Client: Which surface of the target does this minibinder cover? The protein is a RusA family crossover junction endodeoxyribonuclease from Clostridioides mangenotii.

Target sequence: MKVEFTIPGECESKERPRFNKISGTVRTADKTRNFEEVVRLTYGRRHYFDDKPIVLTVNIYSKRPKKPKHIIPTKKDLDNMLKAVQDGLNGVAYKDDRYISDIHTSKRFSDNARIEVTIEDL

Starting binder sequence: GERERRRREFNSKSLMFGVSMYLASEWLKLWQADPGDELARDNFIYAMEKARQFSDRMIELAQ

Structure prediction before any mutation:
């Protein structure tokens, strides 16, 4: 079984725990929560991968800044961005992250900010 | 305080309402192109149900 879909817009990232005690942390948590809801809504009523190993591919496209310092996006760590997508998919695409056997992921600039996701059973 | 929390939640639900309506329109295009597409139908209905839930919550928060 293979599901391909695109999440519109910019990807958020999971916040690191040591930063969570500041008022800015409260605003960031809201943005991450909203992003995870967008992931869930986008997935909607598609296939549920029940009790089986899966391969997850997440290719993240962020808008290019006016003066990029690097050829890839560097504002957010790829692992934290990936985690936000994985958490958004928990309970709608699969039960939890433990069923993911393989991950392929990248981040790039694009004029069309989006996240291209593929979920496939082994 | 509570007033700030309610304002933040209202803004969040307003955003989610907008996303739900966008997704509903995209699924509707697919369903219109193929009336037998049950996945498109079911996801259109789901997106509309979510939009209603979000607008209901916005109304509650505006009181």
């Amino acid at each position: 079984m293979k599901v391909e879909f695109t999440i519109p817009g910019e990807c958020e990232s999971k916040e690191r725990p040591r930063f969570n005690k500041i008022s800015g942390t409260v605003r960031t948590a809201d943005k991450t929560r909203n992003f995870e809801e967008v992931v869930r809504l986008t997935y909607g009523r598609r296939h549920y991968f029940d009790d089986k190993p899966i391969v997850l591919t997440v290719n993240i496209y962020s808008k290019r800044p006016k003066k990029p310092k690097h050829i890839i996006p560097t504002k957010k760590d790829l692992d934290n961005m990936l985690k936000a997508v994985q958490d958004g998919l928990n309970g709608v695409a699969y039960k939890d992250d433990r069923y993911i056997s393989d991950i392929h992921t990248s981040k790039r600039f694009s004029d069309n900010a989006r996240i291209e996701v593929t979920i496939e059973d082994l | 305080g509570e007033r700030e929390r309610r304002r933040r939640e209202f803004n969040s639900k307003s955003l989610m309402f907008g996303v739900s309506m966008y997704l509903a329109s995209e699924w509707l295009k697919l369903w219109q192109a193929d009336p037998g597409d049950e996945l498109a139908r079911d996801n259109f209905i789901y997106a509309m149900e979510k939009a209603r839930q979000f607008s209901d919550r916005m109304i509650e928060l505006a009181q």

Consultant: It covers a helical face of the target, from Asp30 through Asn34, Glu37 and Val38 to Leu41 and Thr42, along with the following loop of Gly44, Arg45 and Arg46. The binder's first helix lies mainly along the helical face, while its second meets Leu41 and the loop. However plausible they seem, the structures and binding effects I describe are all computed, not measured. Each variant is compared with the parent, meaning the best design up to that point.

Client: In the binder's first helix, Leu23 rests against the target's Leu41 and Thr42. What happens with Leu23 to Arg?

Consultant: Predicted binding is reduced. The variant has no reliable placement on the target, so its contacts are unknown. A likely reason is that a charged group is costly to bury against the largely nonpolar surface that leucine covers.

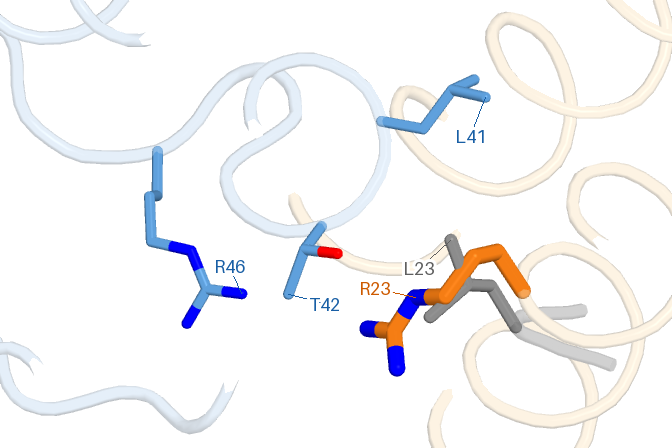
Leu23 to Arg near the target's Leu41, Thr42 and Arg46, with the old side chain in gray, the new one in orange and target residues in blue. Throughout, dashed lines are the polar contacts of just the one model drawn; some don't hold up in repeat predictions, and the text doesn't count them.

Client: Asn43, in the binder's second helix, lies against the target's Arg45 and hydrogen bonds to its backbone. What about Asn43 to Ile?

Consultant: That is predicted to impair binding severely, and no trustworthy complex emerges. Isoleucine's side chain cannot form hydrogen bonds, so it probably leaves a backbone group in the target's loop without a partner.

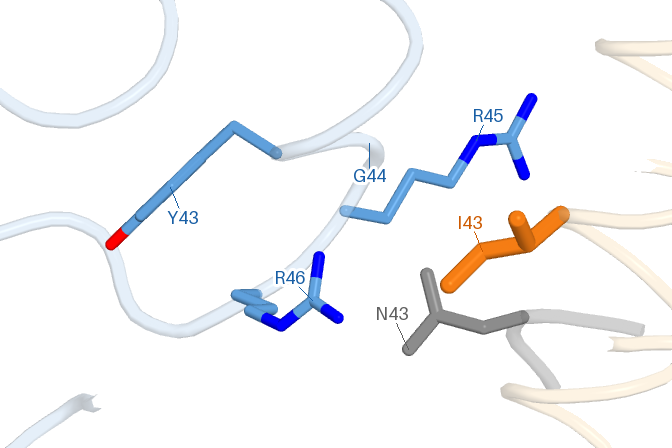
Asn43 to Ile beside the target's Tyr43, Gly44, Arg45 and Arg46.

Client: Suppose Ser12 to Asp comes together with Leu23 to Phe. The serine hydrogen bonds to the target's Asn34, and the leucine meets Leu41 and Thr42.

Consultant: Predicted binding is essentially unchanged, so the parent stays. Asp12 keeps the bond to Asn34 but sits near the target's Asp30, another negative charge. Phe23 retains leucine's partners and adds Pro8 and Val38. The binder also shifts: its Lys13 approaches the like-charged Arg33, its Lys50 reaches Glu37, and its Met16 leaves Val38. Extra nonpolar contact may offset the repulsion, but the two substitutions cannot be judged separately.

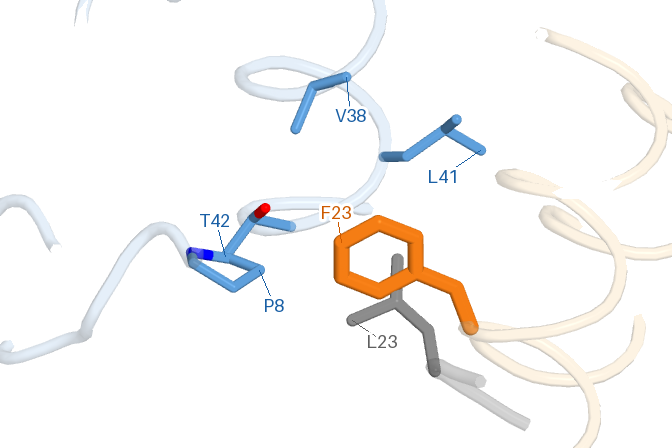
Leu23 to Phe among the target's Pro8, Val38, Leu41 and Thr42.

Client: Back at the residue that bonds to the backbone of the target's Arg45, how does Asn43 to Asp fare?

Consultant: It is computed to be highly unfavorable, leaving the binder's position uncertain. Aspartate has nearly the shape of asparagine and might seem a natural partner for arginine, but it lacks the amide's hydrogen bond donor. If Asn43 donates to a backbone carbonyl, aspartate would put a negative oxygen against another acceptor.

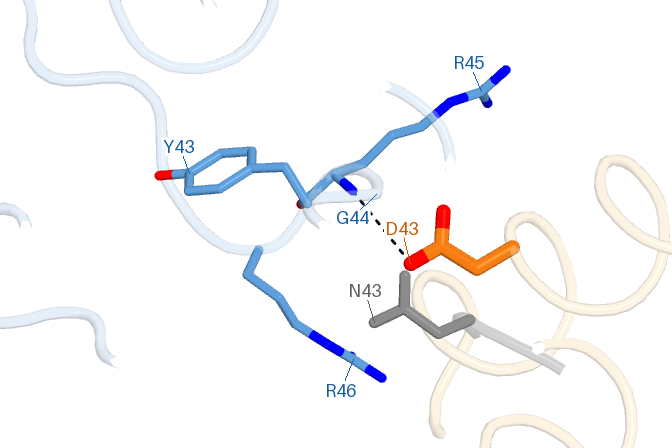
Asn43 to Asp with the target's Tyr43, Gly44, Arg45 and Arg46.

Client: The binder's Leu15, on the first helix, touches the target's Asn34. What does Leu15 to His do?

Consultant: Predicted binding is reduced, and there is no dependable model of the complex to inspect. Histidine is more polar than leucine and less inclined to form a helix, either of which might unsettle this stretch of the binder.

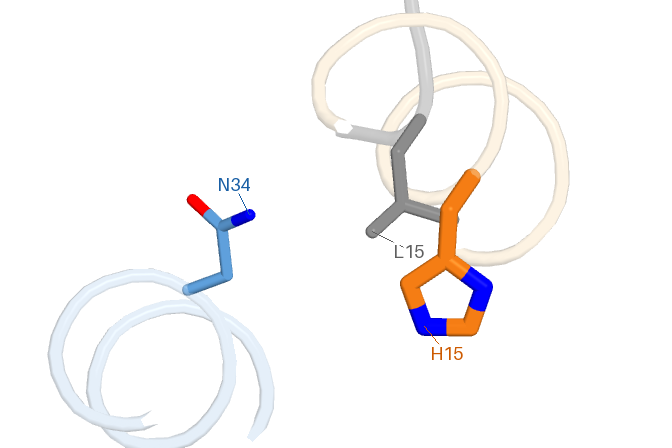
Leu15 to His next to the target's Asn34.

Client: And Asn43 to Trp, again replacing the amide that meets the target's Arg45?

Consultant: The substitution is predicted to impair binding greatly, with no convincing docked arrangement. Tryptophan can donate a hydrogen bond, but from a bulky ring with a very different reach. Taken with isoleucine and aspartate, this suggests that the site needs both a small side chain and a well-placed donor.

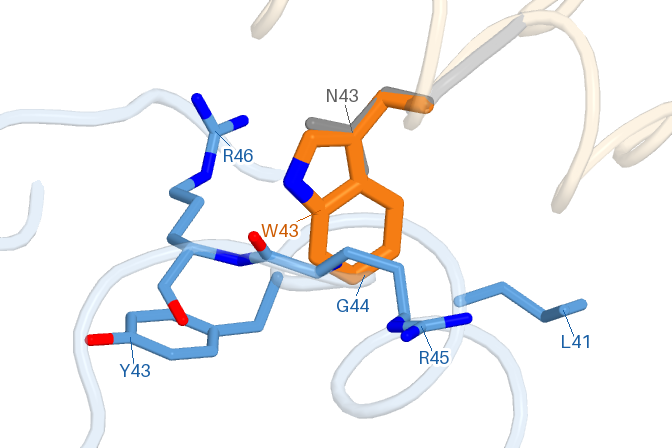
Asn43 to Trp, with the variant overlaid on the parent's pose, near the target's Leu41, Tyr43, Gly44, Arg45 and Arg46.

Client: One turn along the second helix, the binder's Tyr46 lies over the target's Gly44 and Arg45. What comes of Tyr46 to Phe?

Consultant: Predicted binding is greatly improved, and this variant becomes the parent. Phe46 touches the same residues, so the contacts alone don't explain the gain. Glycine leaves the loop backbone open to a flat ring, and perhaps that ring settles more easily without a hydroxyl that needs water or a bonding partner.

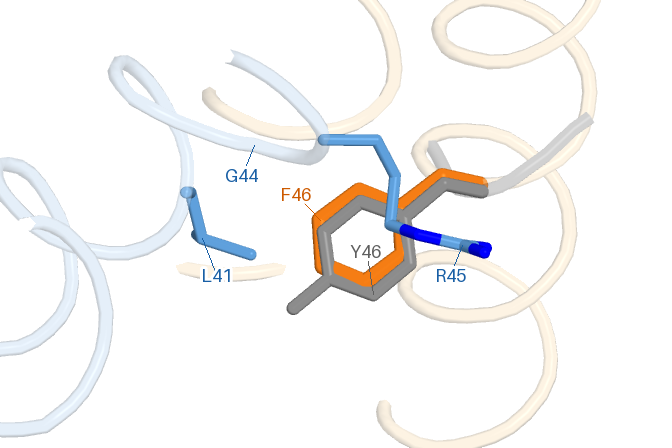
Tyr46 to Phe against the target's Leu41, Gly44 and Arg45.

Client: In this parent, the binder's Leu15 only grazes the target's Asn34. What about Leu15 to Arg?

Consultant: That is computed to be strongly unfavorable. Arg15 finds no lasting partner on the target, although the binder's Phe54 picks up Glu37. Losing so faint a contact hardly accounts for the result. Since histidine also fares poorly, leucine's nonpolar character may matter to the binder's own structure.

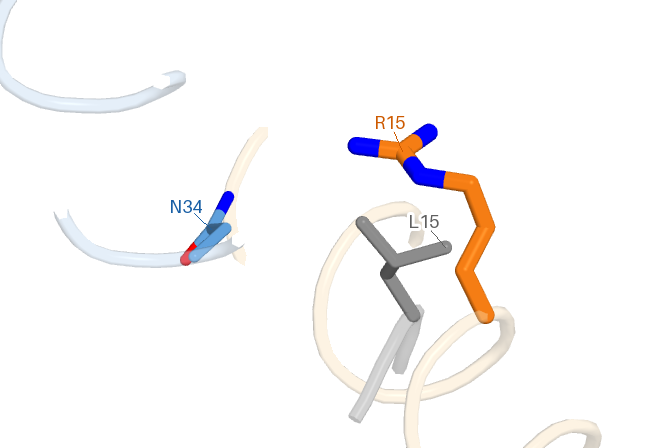
Leu15 to Arg near the target's Asn34.

Client: Consider Ser14 to Ala with Trp27 to Ala, both in the first helix. The serine has no regular contact with the target, while the tryptophan leans on its Arg46.

Consultant: The pair is predicted to improve binding, and both substitutions carry forward. Neither alanine makes a stable contact with the target. On the second helix, however, Leu39 now meets Arg45 and Arg46 and Asp42 meets Arg45, while Asn43 keeps its backbone bond but no longer nestles against that residue. Removing the large ring may let the loop settle against the second helix, and alanine also favors helices. This variant cannot apportion the credit.

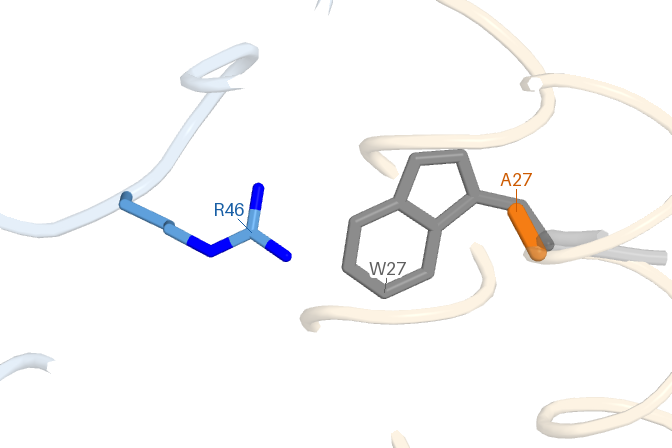
Trp27 to Ala beside the target's Arg46.

Client: Ala47, on the binder's second helix, makes no consistent contact with the target. What does Ala47 to Leu bring?

Consultant: Predicted binding is improved, making this the new parent. Leu47 reaches the target's Leu41, plausibly filling a nonpolar gap that alanine is too short to fill. Elsewhere, the binder's Leu23 gains Pro8, its Phe54 touches Glu37, and its Lys50 forms a salt bridge with Glu37, which suggests a closer fit across both helices.

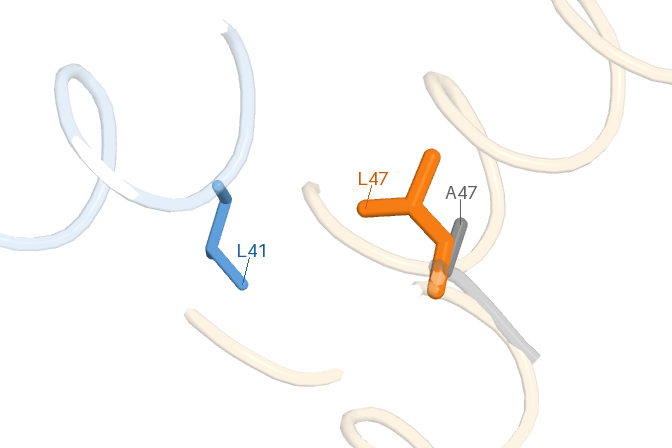
Ala47 to Leu next to the target's Leu41.

Client: The binder's Asp42 now lies against the target's Arg45. How about Asp42 to Glu?

Consultant: Predicted binding stays about level, and the parent keeps aspartate. Glu42 still touches Arg45, while a contact that the binder's Phe46 has acquired with Leu41 drops away. The position seems to tolerate a little more length when the negative charge remains.

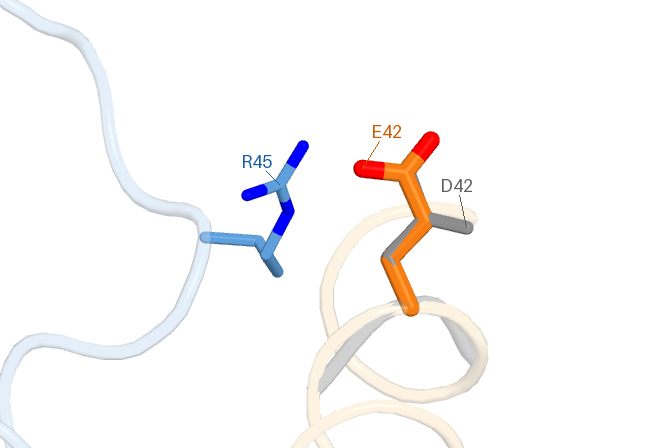
Asp42 to Glu alongside the target's Arg45.

Client: Farther along that helix, Phe54 covers the target's Glu37 and Leu41. What is the effect of Phe54 to Trp?

Consultant: It is computed to be unfavorable. Trp54 keeps Glu37 but loses Leu41. The larger ring probably cannot sit where phenylalanine does, and so gives up its nonpolar partner.

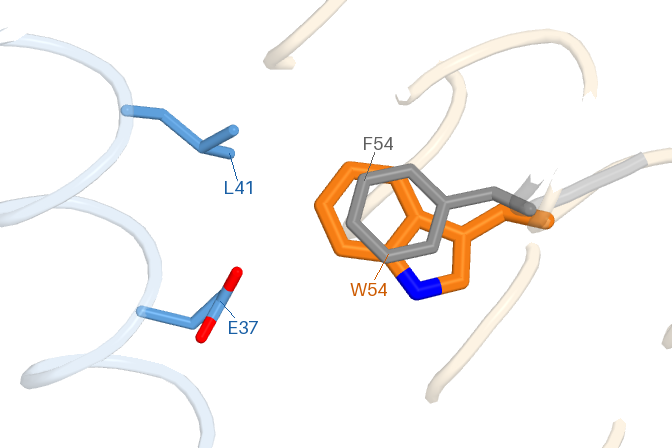
Phe54 to Trp with the target's Glu37 and Leu41.

Client: What if Ala14 to Ser restores the original residue? That alanine has no persistent contact with the target.

Consultant: Predicted binding is effectively unchanged, so alanine stays. Ser14 likewise stays clear of the target, though the binder's Phe46 slips off Leu41. This suggests that Trp27 to Ala supplies most of the earlier pair's predicted gain, with the caveat that the parent has since acquired Leu47.

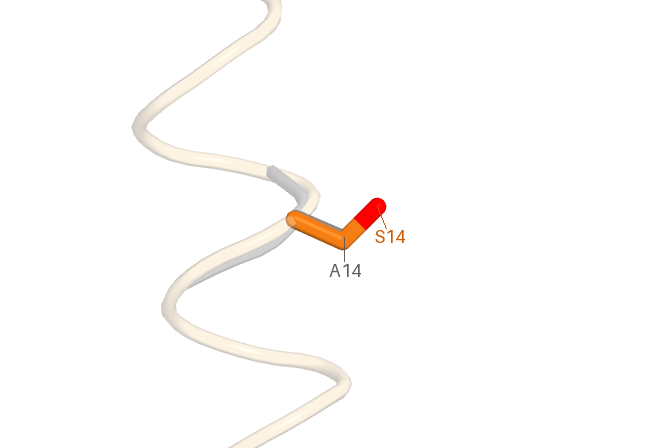
Ala14 to Ser, with no target residue near enough to be drawn.

Client: Take Leu15 to Glu together with Leu47 to Trp. The first leucine just brushes the target's Asn34, and the second sits against its Leu41.

Consultant: Predicted binding is sharply reduced. Glu15 still only skims Asn34. Trp47 touches Leu41, Thr42 and Gly44 and hydrogen bonds to the backbone of Leu41, which the binder's Val19 also reaches. But Leu23 loses Pro8, Phe46 loses Leu41, and the salt bridge from Lys50 to Glu37 breaks. The ring may displace its neighbors, yet other polar replacements for Leu15 are unfavorable in the predictions too, so either substitution could be responsible.

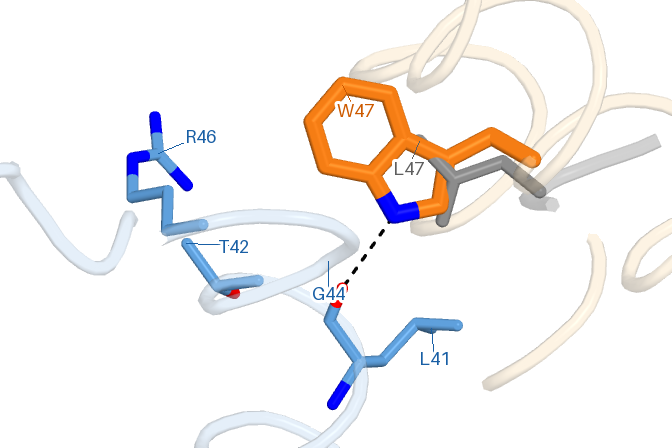
Leu47 to Trp among the target's Leu41, Thr42, Gly44 and Arg46.

Client: Returning to the aspartate beside the target's Arg45, what happens with Asp42 to Tyr?

Consultant: It is predicted to impair binding substantially. Tyr42 still touches Arg45, so the contacts offer little explanation. Because glutamate is tolerated, I infer that negative charge near this arginine-rich loop helps, or that an aromatic ring is too bulky here.

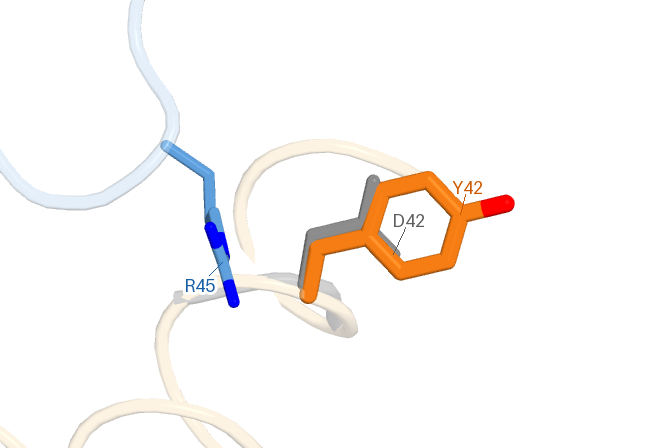
Asp42 to Tyr against the target's Arg45.

Client: How about Leu39 to Ile with Phe46 to Trp? The binder's leucine meets the target's Arg45 and Arg46, and its phenylalanine meets Leu41, Gly44 and Arg45.

Consultant: Together they are computed to be very unfavorable. Trp46 retains the same partners, but Ile39 loses hold of the target. The binder's Asp42 also leaves Arg45, and both Lys50 and Phe54 lose their interactions with Glu37. Isoleucine's branching near the backbone or tryptophan's bulk could dislodge the second helix, and this variant doesn't distinguish them.

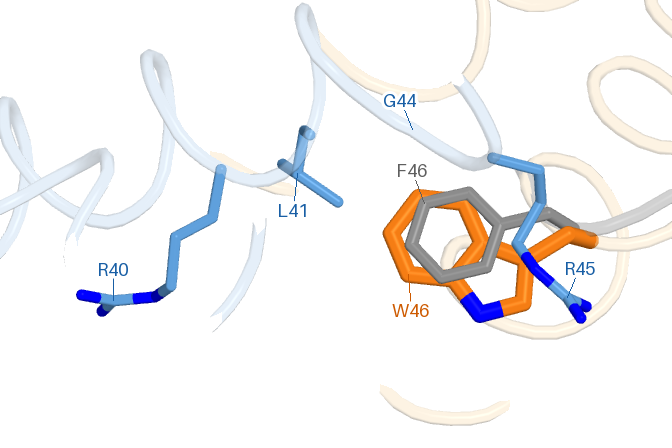
Phe46 to Trp near the target's Arg40, Leu41, Gly44 and Arg45.

Client: And Tyr22 to Ile with Leu39 to Glu? In the parent, the first helix's Tyr22 touches the target's Pro8, while Leu39 lies along Arg45 and Arg46.

Consultant: Predicted binding is heavily reduced. Ile22 no longer reaches the target, and Glu39 makes only a glancing contact with Arg46, despite their opposite charges. Aromatic rings sit well against proline, and leucine can cover the hydrocarbon stems of arginines. Losing either interaction, or both, may explain the result.

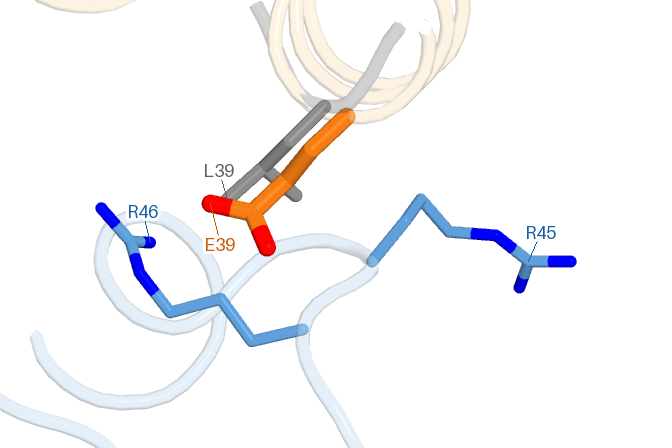
Leu39 to Glu beside the target's Arg45 and Arg46.

Client: Which design comes out best overall?

Consultant: The one carrying Ser14 to Ala, Trp27 to Ala, Tyr46 to Phe and Ala47 to Leu. Its predicted binding is greatly improved over the start, and its interface is modelled with confidence.

Final binder sequence: GERERRRREFNSKALMFGVSMYLASEALKLWQADPGDELARDNFIFLMEKARQFSDRMIELAQ

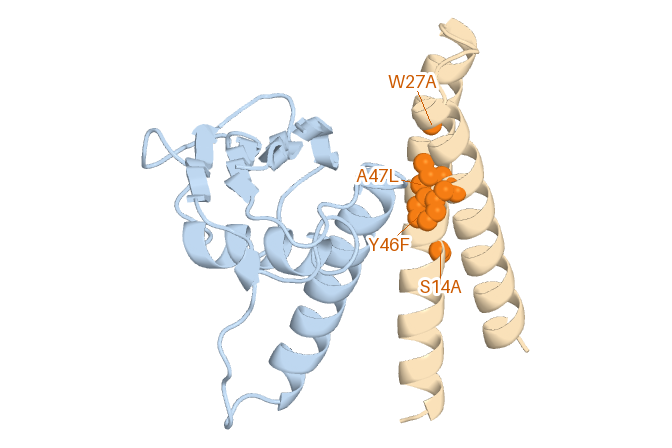
The whole final complex, with the target in pale blue, the binder in pale orange and the side chains that differ from the start as orange spheres.

Client: So what does this target want from a binder?

Consultant: The predictions favor a snug nonpolar cover for the target's Leu41, supplied by the binder's Leu23, Phe46, Leu47 and Phe54, with Lys50 alongside pairing with Glu37. At the target's loop, they favor asparagine at binder position 43 to bond with the Arg45 backbone, a ring without a hydroxyl at 46, and an acidic residue at 42. Leucine at 39 and a small residue at 27 also appear to suit the loop, though neither is varied alone.

On the first helix, the best design keeps Arg8 paired with the target's Asp30, Ser12 bonded to Asn34, Met16 and Val19 against Val38, and Tyr22 against Pro8, although their individual contributions are untested.

The predictions argue against replacing Asn43, putting polar residues at binder position 15, or placing arginine at 23, tyrosine at 42 or tryptophan at 54. Tryptophan at 46 or 47 is also suspect, though seen only alongside other substitutions. Overall, they favor side chains that fit this surface without displacing their neighbors.